Q: The target is the endoribonuclease YbeY from Chloroflexota.

Target sequence: MSTDYDLNVQVLIDTDGPLPVDRLEQAVAWVLRAHDVMQGTGVSVVITDDDEIQQMNRQYRGVDAPTDVLSFPDEPLPGEAEPYLGDLILSLPYIRRQAEAEDHTLSDELALAVIHGTLHLLGYDHDTPAHQDLMWARQEEALRALDIQIVVPRFEFSDSDEEE

Starting nanobody, numbered sequentially: DVQLQESGGGSVQAGGSLTLSCTASGLTGSRYDMGWYRQAPGKERELIATIIGGRSTYYKDSVQGRFIITRDNTGDNTKSTVTLQMNRLKPEDTAVYYCNTYEFRTGRDTWGQGTRVTVSS

In silico complex, binder last:
Amino acid sequence: MSTDYDLNVQVLIDTDGPLPVDRLEQAVAWVLRAHDVMQGTGVSVVITDDDEIQQMNRQYRGVDAPTDVLSFPDEPLPGEAEPYLGDLILSLPYIRRQAEAEDHTLSDELALAVIHGTLHLLGYDHDTPAHQDLMWARQEEALRALDIQIVVPRFEFSDSDEEE
Amino acid sequence: DVQLQESGGGSVQAGGSLTLSCTASGLTGSRYDMGWYRQAPGKERELIATIIGGRSTYYKDSVQGRFIITRDNTGDNTKSTVTLQMNRLKPEDTAVYYCNTYEFRTGRDTWGQGTRVTVSS
Repeated sequence: MSTDYDLNVQVLIDTDGPLPVDRLEQAVAWVLRAHDVMQGTGVSVVITDDDEIQQMNRQYRGVDAPTDVLSFPDEPLPGEAEPYLGDLILSLPYIRRQAEAEDHTLSDELALAVIHGTLHLLGYDHDTPAHQDLMWARQEEALRALDIQIVVPRFEFSDSDEEE
Repeated sequence: DVQLQESGGGSVQAGGSLTLSCTASGLTGSRYDMGWYRQAPGKERELIATIIGGRSTYYKDSVQGRFIITRDNTGDNTKSTVTLQMNRLKPEDTAVYYCNTYEFRTGRDTWGQGTRVTVSS
């Protein structure tokens, strides 16, 4: 079911067994299809560790901490088709700890991470209450479509009417 | 720049129906998530329904089965109309309804001026 898009999953670390690569590709593809993304559009998913993702987080986001997923959108040239959407970088150890802490499966948490990351590649953000509502809505539809029972808490915004 | 023109709204008895319309113009060749938020008195604005293209829809649980969002599927990507059919309205649906467009990749959104819906018991 991943024939509509050019999806590439690279695992850069040793794992304790096979990862659900087909499911991750299905999750990315579902989000892209729901957004009418042109067939053949590419996404790369890179699975690495806390140290690597922390270095990237510090370098590109100014945050010196590991995280579960980073999204790096590709910027197409003016007038060019969008043949490549961007890269998702995941920390397997981070996501495994998160799954254990929440009593979720690793497979479900990995799928959530790529869903969340793909929405970021599409320009969604959770920087305001309205943006979070929209992003979480599309995230929830994707989780439901993949039969994932995780409920992701919404951020509470202090005086959420600020800056807008 | 995207511009939104909203219409519809008004007052209705519980159990009645209303239709809201939102026409967006100045759309680019980009893709958009379009729909409605609502804000009841004393509450935060909340998303109620959106649509991408003509078929990829979202509904808040409290309106699912009662509200129907549709979008015209013209070949002209610079203009689009989204319609919200609101059926079996309840007093708790009373709010100001805001049309919104959200441009993919850029994250830019545009908001309508708001349309008042009042549902009396």

All structures and effects here are computed, coming from comparisons of predicted interfaces rather than from measurements.

Might the Y58W mutant be expected to bind more poorly than the starting design?

A: No, it should bind better, and it becomes the best design so far. In the binder's CDR2, Tyr58 lies against the target's helical Ala137 and Glu141. Tryptophan gives up Glu141 but keeps Ala137 and hydrogen-bonds to its backbone, which may explain the gain.

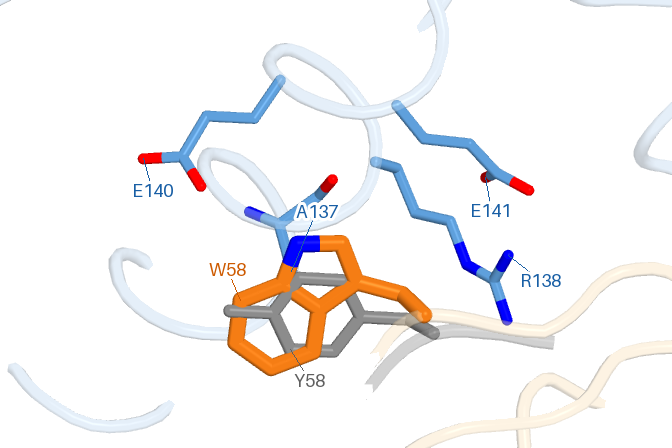
Y58W, with the old side chain gray, the new one orange, and target residues Ala137, Arg138, Glu140 and Glu141 blue. Here and below, any dashes link polar atoms that lie close in one sampled model; a bond that most other predictions lack is treated as absent in the text.

Q: Is Y102H predicted to be a better binder than the best design so far?

A: No, a far poorer one. Tyr102, in the binder's CDR3, hydrogen-bonds to the backbone of target Gly123 and nestles against Tyr124, His131 and Leu134. Histidine yields no reliable placement, so its contacts are unknown; the smaller ring may be unable to span this patch.

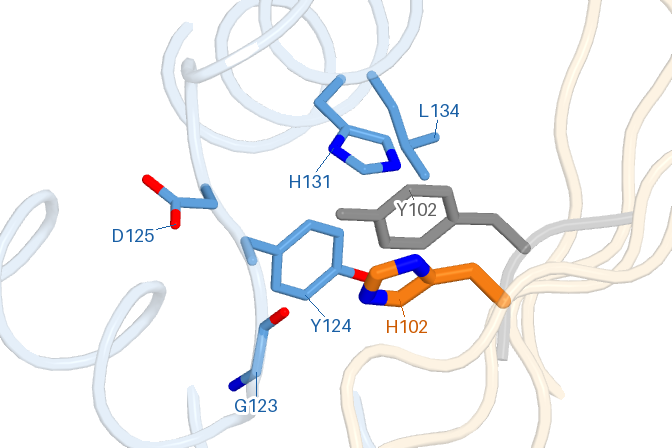
Y102H beside target Gly123, Tyr124, His131 and Leu134.

Q: Where does D33E+G54E stand in predicted binding?

A: Ahead, so both changes carry forward. In CDR1, Glu33 keeps aspartate's hydrogen bond to target Tyr124 and salt bridge with Arg138, but loses Leu134. CDR2 position 54 makes no lasting contact before or after. The contacts don't explain the gain, and neither change can be credited alone.

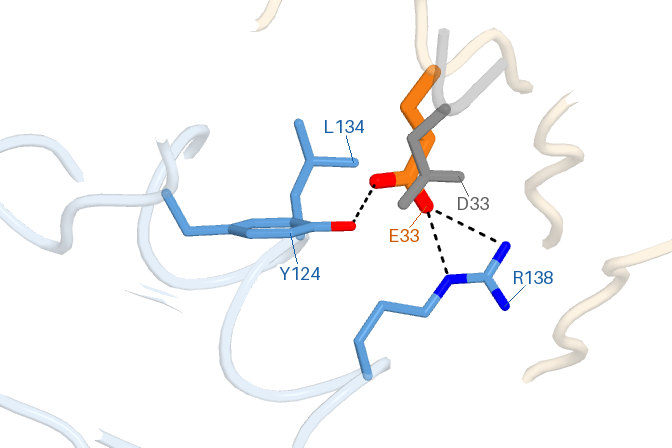
D33E beside target Tyr124, Leu134 and Arg138.

Q: Might Y102V+G107D bind more poorly?

A: Yes, far poorer binding is expected. Valine still touches target His131 and Leu134 but cannot hydrogen-bond to Gly123. In CDR3, Gly107 only grazes His131; aspartate hydrogen-bonds to it but sits near the target's Asp127. The lost bond and charge repulsion could both contribute.

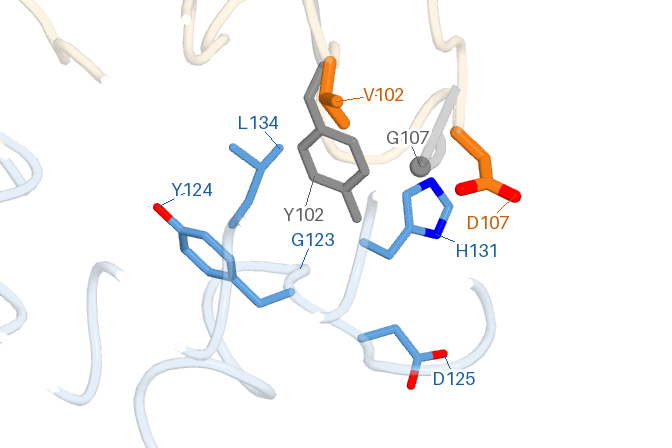
Y102V+G107D beside target Gly123, Tyr124, His131 and Leu134.

Q: Is R31T+G107F a better binder?

A: No, it is predicted to be much poorer. The binder's CDR1 Arg31 hydrogen-bonds to the backbone of target His35 and Asp36, while the short threonine holds no stable contact. Phe107 gains packing against Gly123 and a backbone hydrogen bond to His131, so losing arginine is the likelier cause.

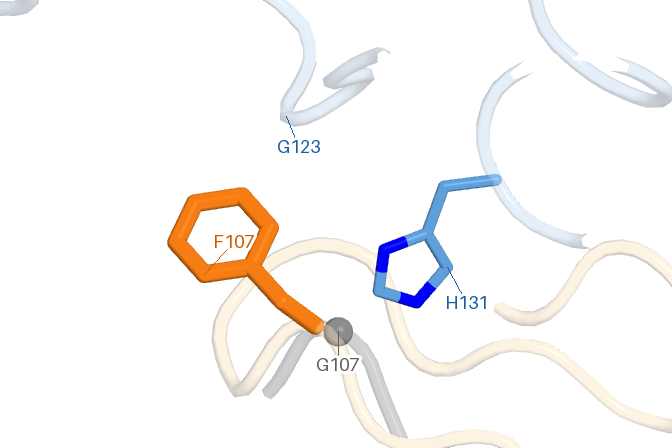
G107F beside target Gly123 and His131.

Q: Where does R31L+E33D stand?

A: Far behind the best design so far, as modelled. Leu31 rests against target Asp36, but its nonpolar side chain cannot replace arginine's hydrogen bonds. Asp33 keeps its links to Tyr124 and Arg138 and regains Leu134, so suspicion falls on position 31.

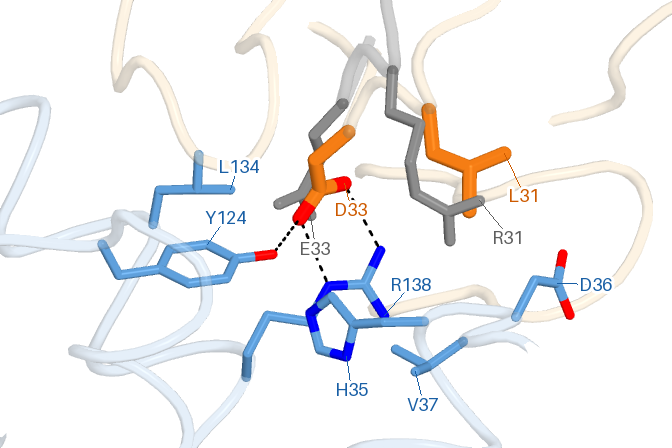
R31L+E33D beside target His35, Asp36, Tyr124, Leu134 and Arg138.

Q: Might F104V+G107S bind more poorly?

A: No, binding should be similar, and the best design so far stays. In CDR3, Phe104 lies against target His35 and Tyr124; valine contacts Gly123 and Tyr124 instead. Ser107 merely brushes Gly123 and His131. Elsewhere, new contacts may offset lost hydrogen bonds to target Arg138 and Ala137. An aromatic ring seems dispensable at 104.

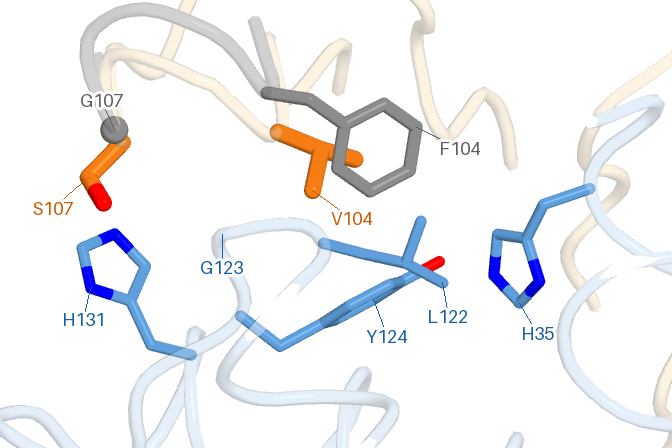
F104V+G107S beside target His35, Gly123, Tyr124 and His131.

Q: Is R31K+Y102M a better binder?

A: No, it is predicted to be poorer. Lysine keeps the positive charge and the hydrogen bond to target Asp36's backbone, but loses the one to His35. Methionine packs against Tyr124 and Leu134 without bonding to Gly123. Each change removes a hydrogen bond, and their effects cannot be separated.

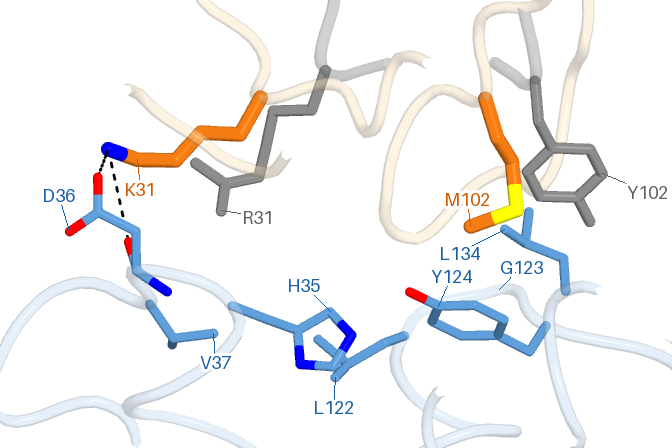
R31K+Y102M beside target His35, Asp36, Gly123, Tyr124 and Leu134.

Q: Where does I52V+Y102D stand?

A: Far behind in predicted binding. In CDR2, Val52 keeps isoleucine's contacts with target His35 and Arg138. Asp102 loses the Gly123 bond and scarcely reaches His131 and Leu134, and backbone bonds to target Ala34, Ala130 and Ala137 also disappear. A short, charged side chain probably suits the partly nonpolar patch at 102 badly.

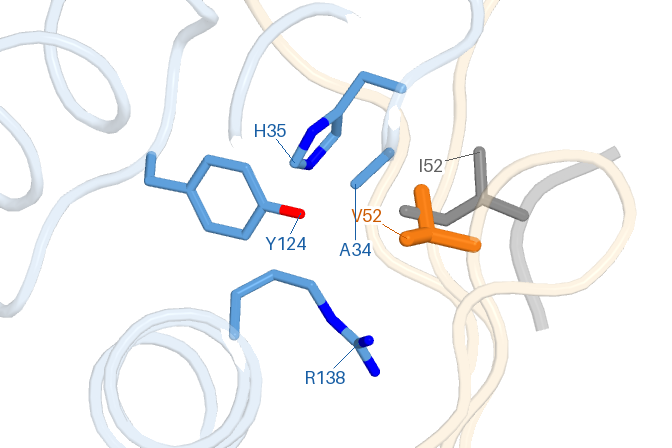
I52V beside target Ala34, His35, Tyr124 and Arg138.

Q: Might R31I bind more poorly?

A: Yes, far poorer binding is expected. Isoleucine touches target Asp36 but forms neither of arginine's backbone hydrogen bonds. This lone change shows that the position matters, probably because arginine has the reach and the donor groups to engage backbone carbonyls.

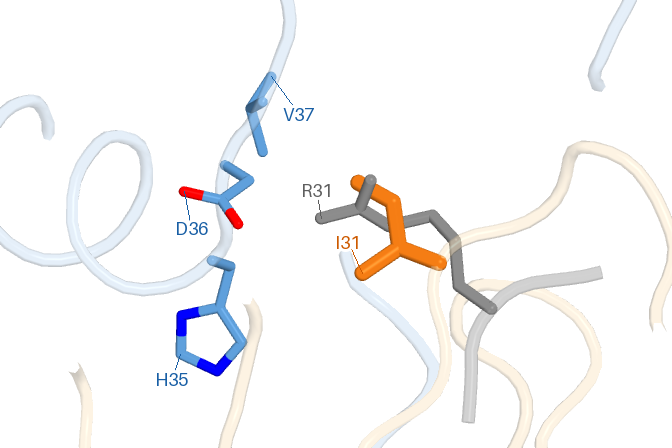
R31I beside target His35, Asp36 and Val37.

Q: Is Y102F+G107L a better binder?

A: No, the prediction is much poorer. Phenylalanine packs against target Gly123, Tyr124 and Leu134 but lacks the hydroxyl to bond with Gly123. Leu107 trades glycine's faint touch on His131 for contact with Gly123. The hydroxyl may be important, though added bulk at 107 could also hurt.

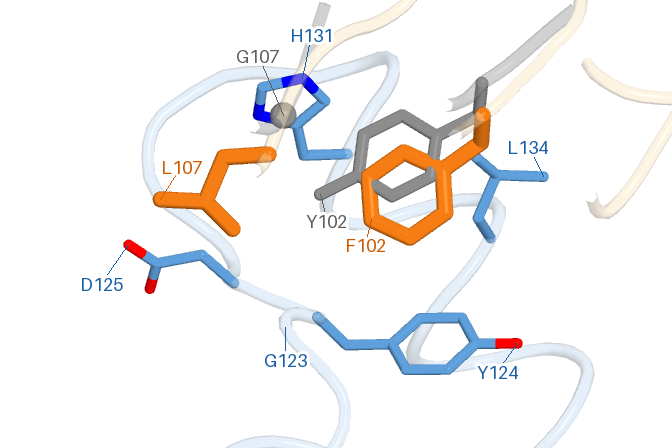
Y102F+G107L beside target Gly123, Tyr124, His131 and Leu134.

Q: Where does S56F+F104T stand?

A: Far behind, by prediction. The binder's CDR2 Ser56 hydrogen-bonds to target Ala34's backbone and to Arg138; phenylalanine only leans on Ala34. Thr104 loses His35 but contacts Gly123 and Tyr124 and bonds to Leu122's backbone. The similarly sized valine seemed tolerated at 104, so losing serine is the more plausible cause.

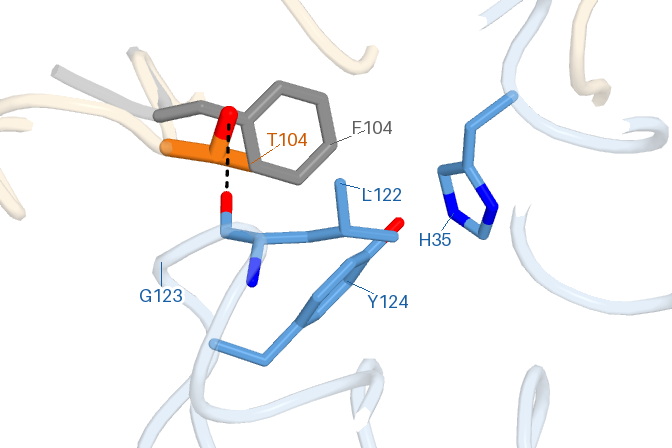
F104T beside target His35, Leu122, Gly123 and Tyr124.

Q: Might R31L by itself bind more poorly?

A: Yes, it should bind far more poorly. Leucine settles against target His35, and the backbone hydrogen bonds to His35 and Asp36 are gone. This change is therefore enough to account for the earlier R31L+E33D result.

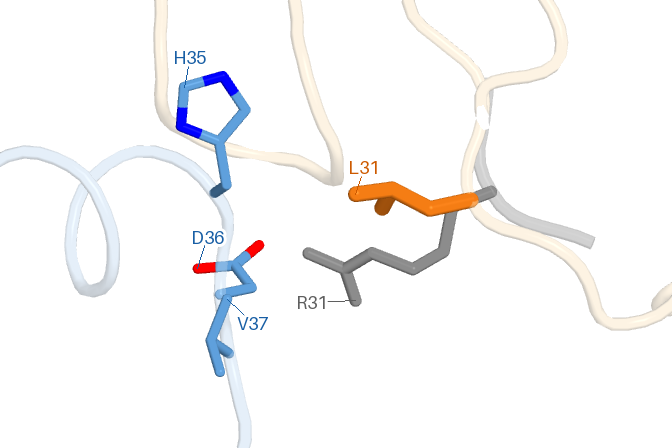
R31L beside target His35, Asp36 and Val37.

Q: Is E33D+F104L a better binder?

A: Yes, it is predicted to be better, and both changes carry forward. Asp33 keeps its bonds to target Tyr124 and Arg138 and adds packing against Tyr124 and Leu134. Leu104 holds Tyr124 and swaps His35 for the nonpolar Leu122, while the binder's Arg31 gains contact with His35 and Val37. Closer packing may outweigh the loss of two hydrogen bonds from CDR2, though neither change is isolated.

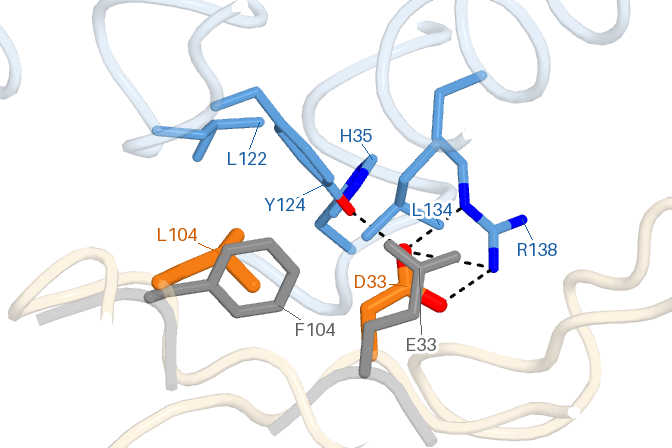
E33D+F104L beside target His35, Leu122, Tyr124, Leu134 and Arg138.

Q: Where does T50F stand?

A: Behind the best design so far in predicted binding. The binder's CDR2 Thr50 touches target Leu134 and hydrogen-bonds to Arg138. Phenylalanine keeps only the Leu134 contact, suggesting that a small polar side chain suits this spot better.

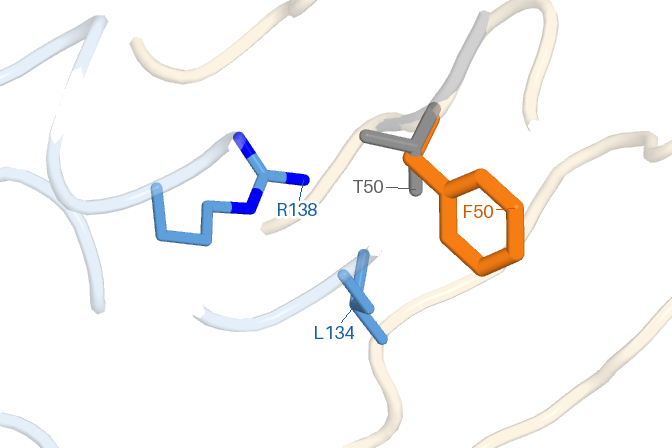
T50F beside target Leu134 and Arg138.

Q: Which design is best overall?

A: The one carrying G54E+Y58W+F104L, with position 33 back to aspartate. It is predicted to bind far better than the start, with a confidently modelled interface. Here its Trp58 hydrogen-bonds to target Glu140, and Glu54's backbone bonds to Asp36.

Final sequence: DVQLQESGGGSVQAGGSLTLSCTASGLTGSRYDMGWYRQAPGKERELIATIIGERSTWYKDSVQGRFIITRDNTGDNTKSTVTLQMNRLKPEDTAVYYCNTYELRTGRDTWGQGTRVTVSS

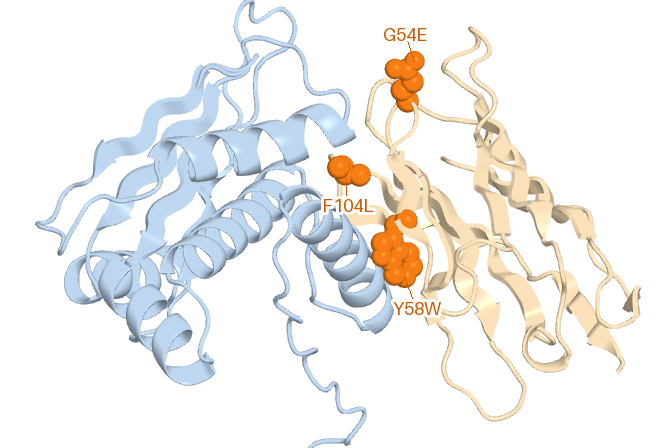
The final complex, with the target pale blue, the binder pale orange, and side chains that differ from the start as orange spheres.

Q: What does this target want from a binder?

A: The predictions favor two long side chains that hydrogen-bond to target backbone: Arg31 at His35, and Tyr102 at Gly123, where it also covers His131 and Leu134. Every mutant replacing either fares worse, although only histidine is tried alone at 102.

Around the target's Arg138, they favor an acid at binder position 33 and small hydroxyl-bearing residues at 50 and probably 56. Tryptophan suits 58, against target Ala137, and a moderate nonpolar side chain such as leucine suits 104, against Leu122 and Tyr124.

They disfavor nonpolar replacements for Arg31 and phenylalanine at 50. Phenylalanine at 56 and bulk or negative charge at 107 also look risky, though these appear only alongside other changes.